# Shaping a minibinder against NusB

The starting design is a 64-residue minibinder that lays two helices against the transcription antitermination protein NusB from Staphylococcaceae.

Starting binder: MDRIERLIKDLIQIIKIYADILKELLEEAEGEEEPDEEAEEEIEKIIELAIKQIIYELRQALKQ

Target: MKRHEQRKKAFQLLFQTDKNVVELKEARFYEVYQTETFVKSVVDYYIHNQEKVNDEISRYLTGYTIERISKVERNILRLAVSELQSHGAPVKVVIDEAIKLAKNYGDKDSHRFVNGVLKNFAVQNEG

Folding the sequences together gives this model.
């Protein structure tokens, strides 16, 4: 499975399990989570670091909580931040993939929104 | 954004994600000459997952 497809599956897993409405074991593509190491590590990182990831995203939402942005936007951001922090992926690659997901699933402006948030993770927030 | 507009957007996004999941399953089934019983079960499970999320969002909206 190519990395682009792995990111799409990880996004779909996070979307389905948002608010724990659907358990991970019952989510579509759970077998991909079990077999693809990249998918497992990114999804597990978010599951074990939810407060940290959501707090970091919230720092750049300018007075909004993460629950006030759309389900697509917040779960793209959760995937992106979790990949950055679990794999040390290049920020440019992560932003480009987040833009693709936002264009596929989001509103007309979702890609600009996720780009704007994720740019803040480029240099100043490595520490 | 209005609470009702937010709810409607969330419901549309749930439908869009699960429709894409179903589309992928159906495209896999089209590659086979005979659909199998497992594909029908998976379709039903995916629909049940989508309904669960829709009901959850509606219940949250009623609590406000």
């Amino acid at each position: 499975m190519k990395r682009h497809e792995q990111r799409k599956k990880a996004f779909q897993l996070l979307f389905q399990t948002d608010k724990n409405v659907v358990e991970l074991k019952e989510a579509r593509f759970y077998e991909v989570y079990q077999t693809e190491t990249f998918v497992k590590s990114v999804v597990d990182y978010y599951i074990h670091n939810q407060e940290k990831v959501n707090d970091e995203i919230s720092r750049y939402l300018t007075g909004y909580t993460i629950e006030r942005i759309s389900k697509v936007e917040r779960n793209i951001l959760r995937l992106a931040v979790s990949e950055l922090q679990s794999h040390g992926a290049p920020v440019k690659v992560v932003i480009d993939e987040a833009i693709k997901l936002a264009k596929n699933y989001g509103d007309k402006d979702s890609h600009r929104f996720v780009n704007g948030v994720l740019k803040n993770f480029a240099v100043q927030n490595e520490g | 954004m209005d609470r009702i507009e937010r709810l409607i957007k969330d419901l549309i996004q749930i439908i869009k994600i699960y429709a894409d999941i179903l589309k992928e399953l159906l495209e896999e089934a089209e590659g086979e000459e005979e659909p199998d019983e497992e594909a029908e079960e998976e379709i039903e499970k995916i629909i049940e997952l989508a309904i669960k999320q829709i009901i959850y969002e509606l219940r949250q909206a009623l609590k406000q």

On the binder's first helix, Ile14 and Ile17 meet target Phe15, with Ile17 also reaching Phe11 and Tyr105. The second helix covers a target loop that includes Val21, Val22 and Arg28. All structures and binding changes here are computed by a model, not measured in the lab.

Each trial makes one or more swaps in the incumbent, the best binder so far.

## 1. What do I21S, L49V and K52F do together?

Binder Ile21 rests on target Arg28 and Phe29, Leu49 on target Val22 and Ala27, and Lys52 pairs with target Glu26. The trio brings a large predicted loss. The model cannot place this binder reliably, though shrinking two hydrophobic side chains plausibly loosens its hold on the loop.

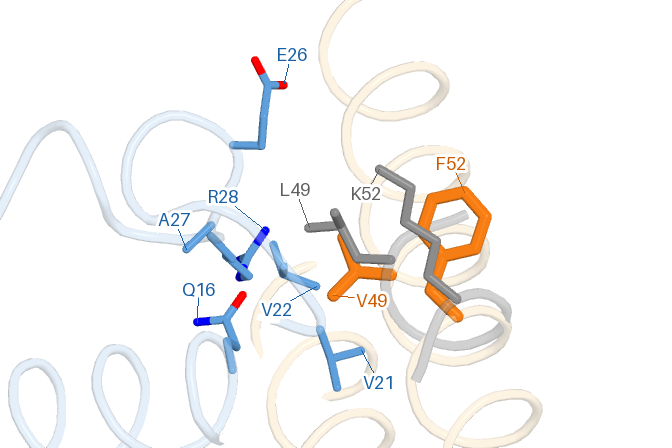
L49V and K52F near target Val22, Glu26 and Ala27, with old side chains gray, new ones orange and target residues blue. Each close-up shows one of several predicted models, with close polar atoms joined by dashes; the text follows the consensus of the predictions, so the two can differ.

## 2. How do R6K, K9M and I14F fare?

Binder Arg6 grazes target residues 68–70, Lys9 forms a salt bridge with target Asp107, and Ile14 contacts target Phe15 and Lys71. These swaps are expected to hurt badly. No dependable bound arrangement emerges, so crowding by the larger ring at position 14 is only a guess.

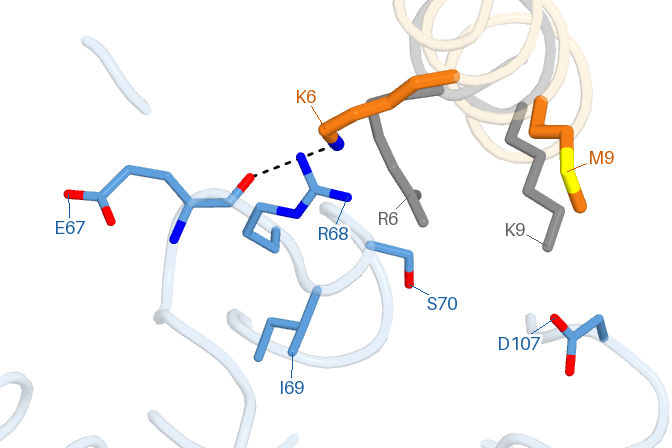
R6K and K9M beside target Arg68, Ser70 and Asp107.

## 3. What about R6F, I14T and E42T?

Binder Arg6 and Ile14 change again, along with Glu42, which pairs with target Arg28. By the model, this variant is far less likely to bind. Phe6 settles against target residues 68–70, but Thr14 keeps only target Phe15, and Thr42 loses the salt bridge. The new packing apparently cannot offset the losses.

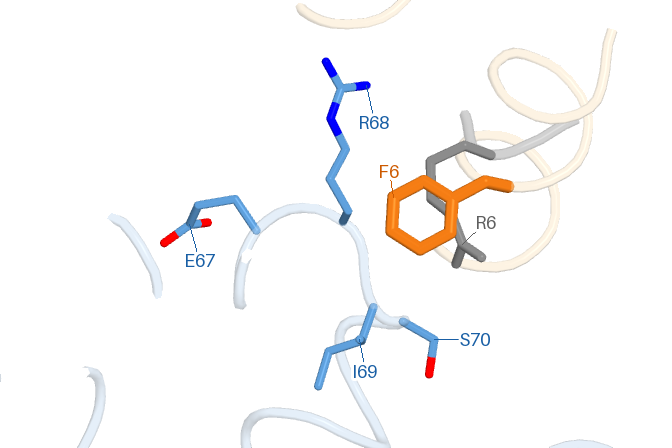
R6F alongside target Arg68, Ile69 and Ser70.

## 4. What follows from I46M, L49I and Y56I?

Binder Ile46 leans on target Arg28, Leu49 on target Val22 and Ala27, and Tyr56 on target Lys19 and Val21. The set is predicted to be very damaging. Its placement is too uncertain to read contacts from, but all three replacements are hydrophobic, which suggests that shape matters along this helix.

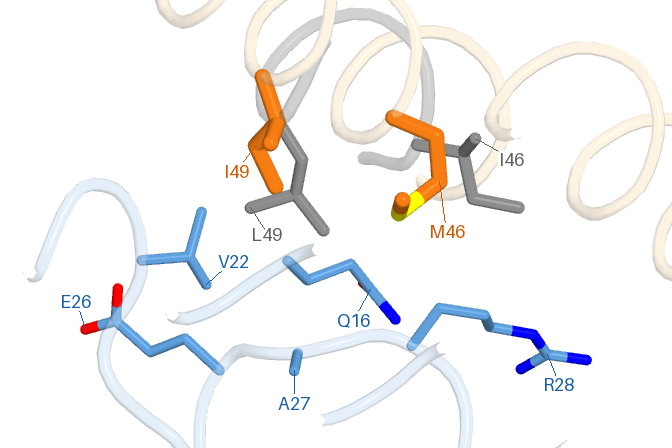
L49I and I46M near target Val22, Ala27 and Arg28.

## 5. What does Q53H do?

Binder Gln53 hydrogen-bonds to the backbone of target Phe15 and Gln16 and touches Val21 and Val22. The swap is predicted to improve binding and enters the incumbent. His53 keeps the bond to target Gln16 and lies against that residue and Val21. A flat ring may fill this spot better while still offering a hydrogen bond.

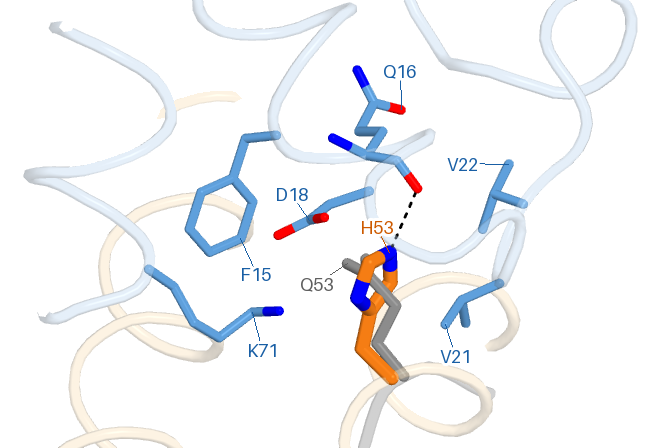
Q53H among target Phe15, Gln16, Val21 and Val22.

## 6. How does K9M fare alone?

Binder Lys9 pairs with target Asp107. Methionine is predicted to be tolerated, with no real gain, so the incumbent stays. Met9 finds no lasting partner, implying that this salt bridge contributes little.

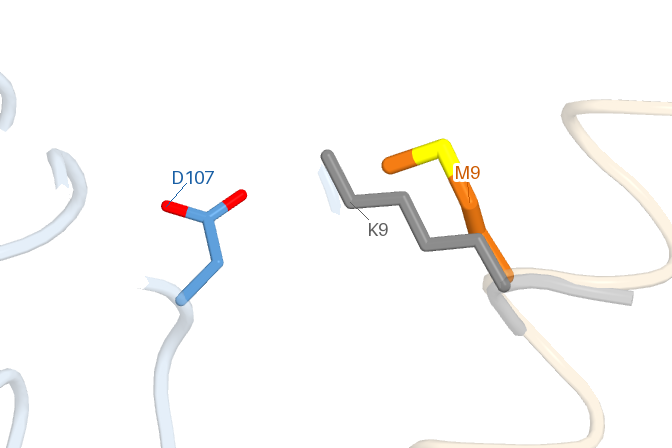
K9M beside target Asp107.

## 7. What happens with Y56E?

Binder Tyr56 lies across target Lys19 and Val21. A large predicted loss follows. Glu56 still touches target Val21 but forms no salt bridge with Lys19, and binder Leu49 leaves target Ala27. The loop seems to prefer a broad ring to a complementary charge.

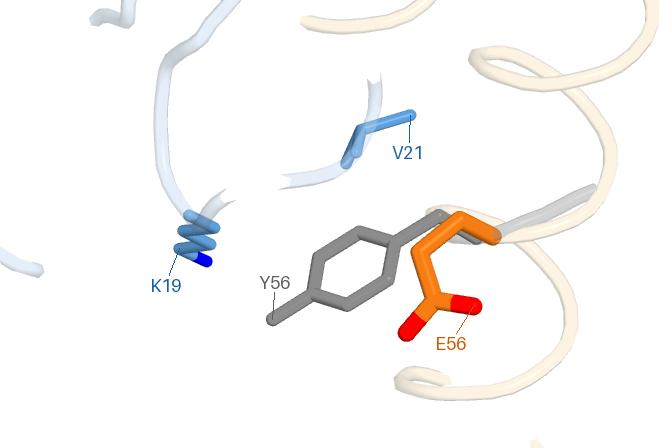
Y56E next to target Lys19 and Val21.

## 8. What comes of D10E, I21M and K45H?

Binder Asp10 touches target Lys71, Ile21 meets target Gln16, Arg28 and Phe29, and Lys45 has no consistent partner. The combination is expected to help, and all three carry forward.

Glu10 and His45 hydrogen-bond to the backbone of target Lys71 and Glu26, respectively, while Met21 adds target Gln12 to its contacts. These additions may outweigh the hydrogen bonds lost by binder Gln13 and Asp20, though no single swap can be credited.

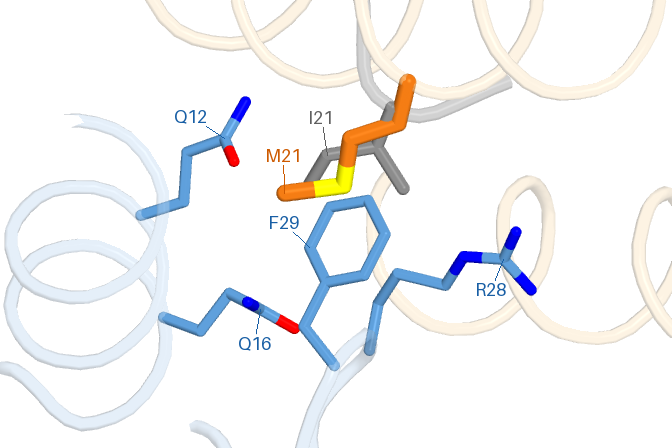
I21M among target Gln12, Gln16, Arg28 and Phe29.

## 9. What is the effect of I17V?

Binder Ile17 sits against the rings of target Phe11, Phe15 and Tyr105. Predicted binding is about the same, and the incumbent keeps isoleucine. Val17 reaches all three rings, which probably explains why one carbon can be spared.

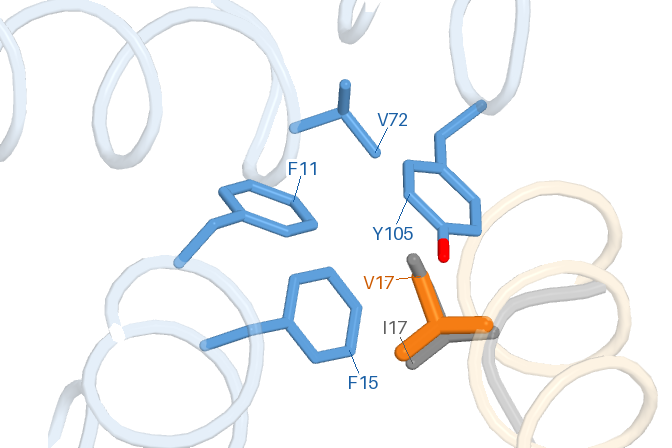
I17V facing target Phe11, Phe15 and Tyr105.

## 10. Where does K9N lead?

Binder Lys9 now only brushes target Asp107. The swap is predicted to be neutral and is not kept. Asn9 holds no stable contact, so there was probably little to lose.

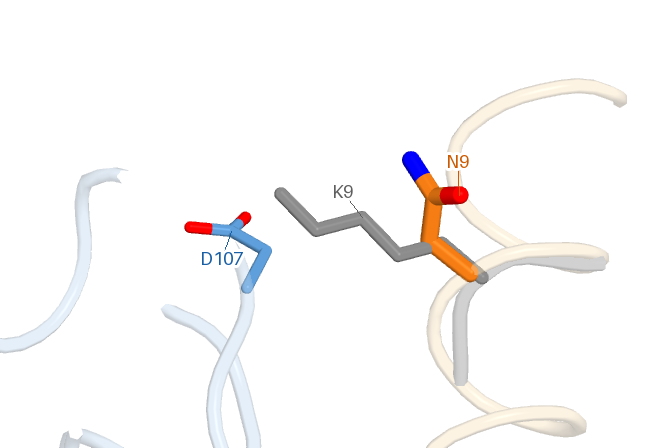
K9N near target Asp107.

## 11. How do D20P, L25M and E57M play out?

Binder Asp20 pairs with target Lys8 and hydrogen-bonds to Tyr105. Binder Leu25 skims target Arg28, and Glu57 pairs with target Lys71. Together the swaps are predicted to impair binding severely. Pro20 and Met57 lose those contacts, while Met25 stays marginal. Proline, lacking a backbone hydrogen-bond donor, may also distort the first helix.

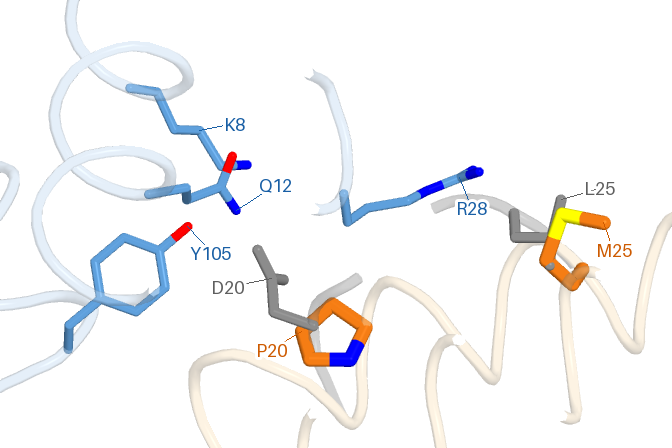
D20P and L25M with target Lys8, Arg28 and Tyr105.

## 12. What does Y18F change?

Binder Tyr18 rests on target Gln16. The model finds the variant about as likely to bind, and the incumbent stands. Phe18 makes the same contact, suggesting that the hydroxyl is dispensable.

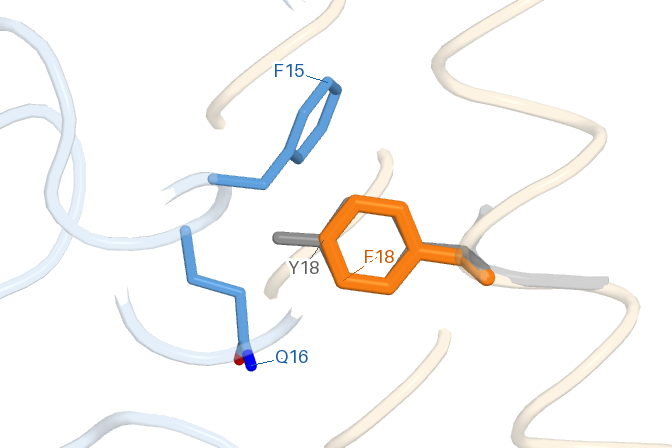
Y18F beside target Phe15 and Gln16.

## 13. What results from L25H, E42M and K52P?

Binder Leu25 grazes target Arg28, Glu42 forms a salt bridge with it, and Lys52 now just reaches target Val21. The predicted loss is large. With no trustworthy complex to inspect, the likely causes are a proline disrupting the second helix and the missing charge at position 42.

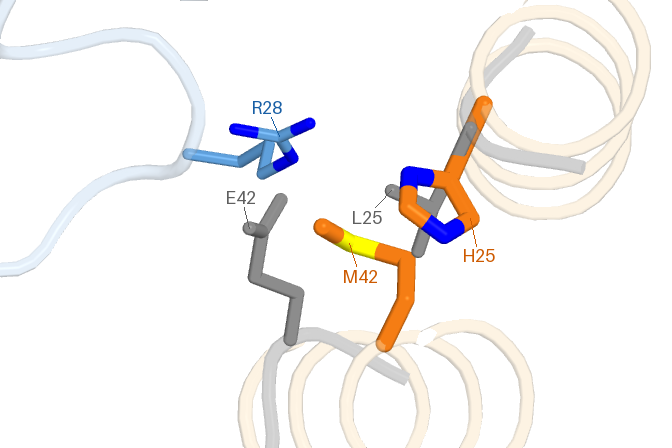
E42M and L25H around target Arg28.

## 14. What about K16Y, D20Y and H53D?

Binder Lys16 lightly touches target residues 104–106, Asp20 engages target Lys8 and Tyr105, and His53 contacts target Gln16, Val21 and now Lys71. These swaps are expected to hurt. Tyr16 remains peripheral, Tyr20 keeps only packing against target Tyr105, and Asp53 trades the histidine's contacts for a salt bridge with target Lys71. That bridge seems insufficient compensation.

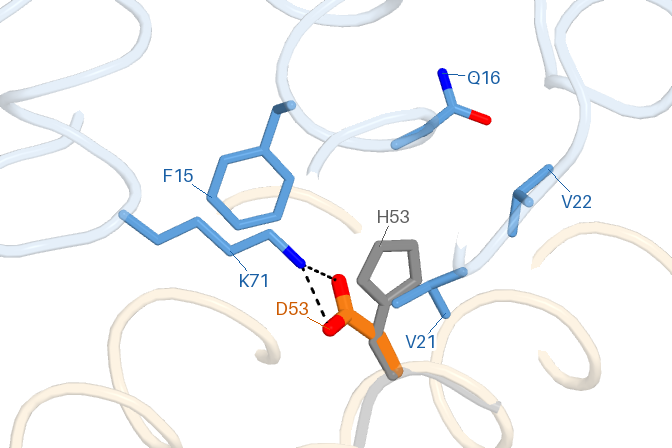
H53D among target Gln16, Val21 and Lys71.

## 15. How do K9M, Q13H and Y18F fare together?

Binder Lys9 brushes target Asp107, Gln13 lies on target Val72, and Tyr18 on target Gln16. The set is predicted to be advantageous and joins the incumbent.

His13 keeps target Val72 and hydrogen-bonds to Asp107. Binder Met9 now meets target Ser70 and Asp107, Phe18 stays on target Gln16, and Arg6 gains a bond to the backbone of target Ile69. Since K9M and Y18F were each neutral earlier, Q13H may be important, but it is never tested alone and the swaps could cooperate.

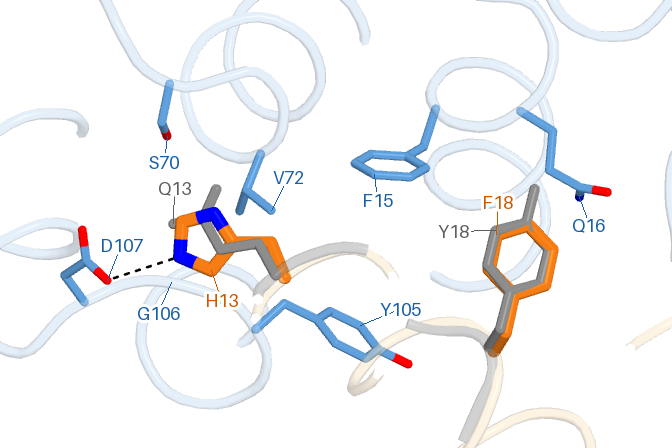
Q13H and Y18F with target Gln16, Val72 and Asp107.

## 16. What do E10G, F18Y and L25Q do?

Binder Glu10 hydrogen-bonds to the backbone of target Lys71, Phe18 contacts target Gln16, and Leu25 skims target Arg28. The result is a predicted loss. Tyr18 keeps its contact and Gln25 bonds to target Arg28, but Gly10 disengages and binder Arg6 loses its bonds to the backbone of target residues 67–69. Glycine's flexibility may unsettle this end of the helix.

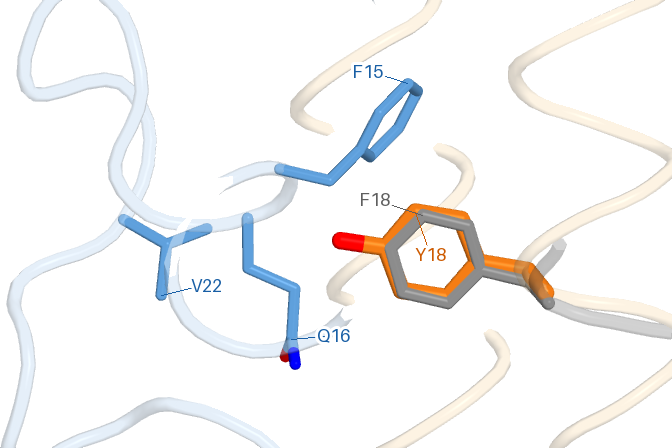
F18Y near target Phe15, Gln16 and Val22.

## Which design comes out on top?

The incumbent from trial 15 is the best overall and, by the model, far more likely to bind than the start. It carries K9M, D10E, Q13H, Y18F, I21M, K45H and Q53H.

Final binder: MDRIERLIMELIHIIKIFADMLKELLEEAEGEEEPDEEAEEEIEHIIELAIKHIIYELRQALKQ

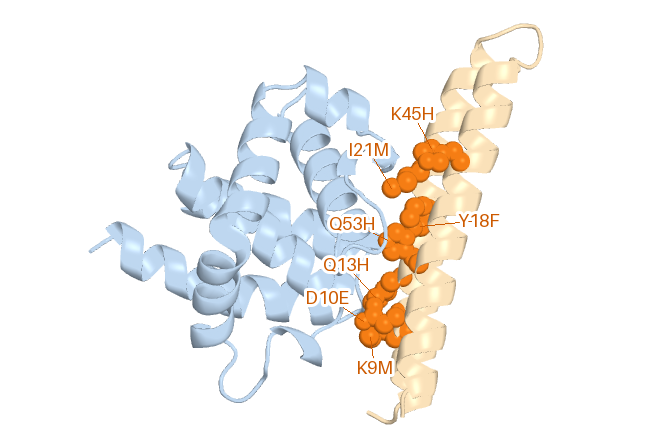
The final complex, with the target pale blue, the binder pale orange and side chains that differ from the start as orange spheres.

## What does NusB want from a binder?

On the first helix, the predictions favor branched hydrophobic side chains against the target's aromatic patch: isoleucine at 14 and isoleucine or valine at 17. Around these, the favored design has an aromatic ring at 18, methionine at 21, and hydrogen bonds from Arg6, Glu10 and His13. Binder acids at 20, 24 and 42 pair with target Lys8, Lys9 and Arg28.

On the second helix, single swaps support histidine at 53 and tyrosine over glutamate at 56. Binder His45, Ile46 and Leu49 cover more of the target loop, though their support comes only from combined swaps.

The predictions disfavor sets that put proline or glycine within a helix, remove the acids at 20 or 42, or reshape the hydrophobic residues at 14, 46 and 49. Binder position 9 appears more forgiving.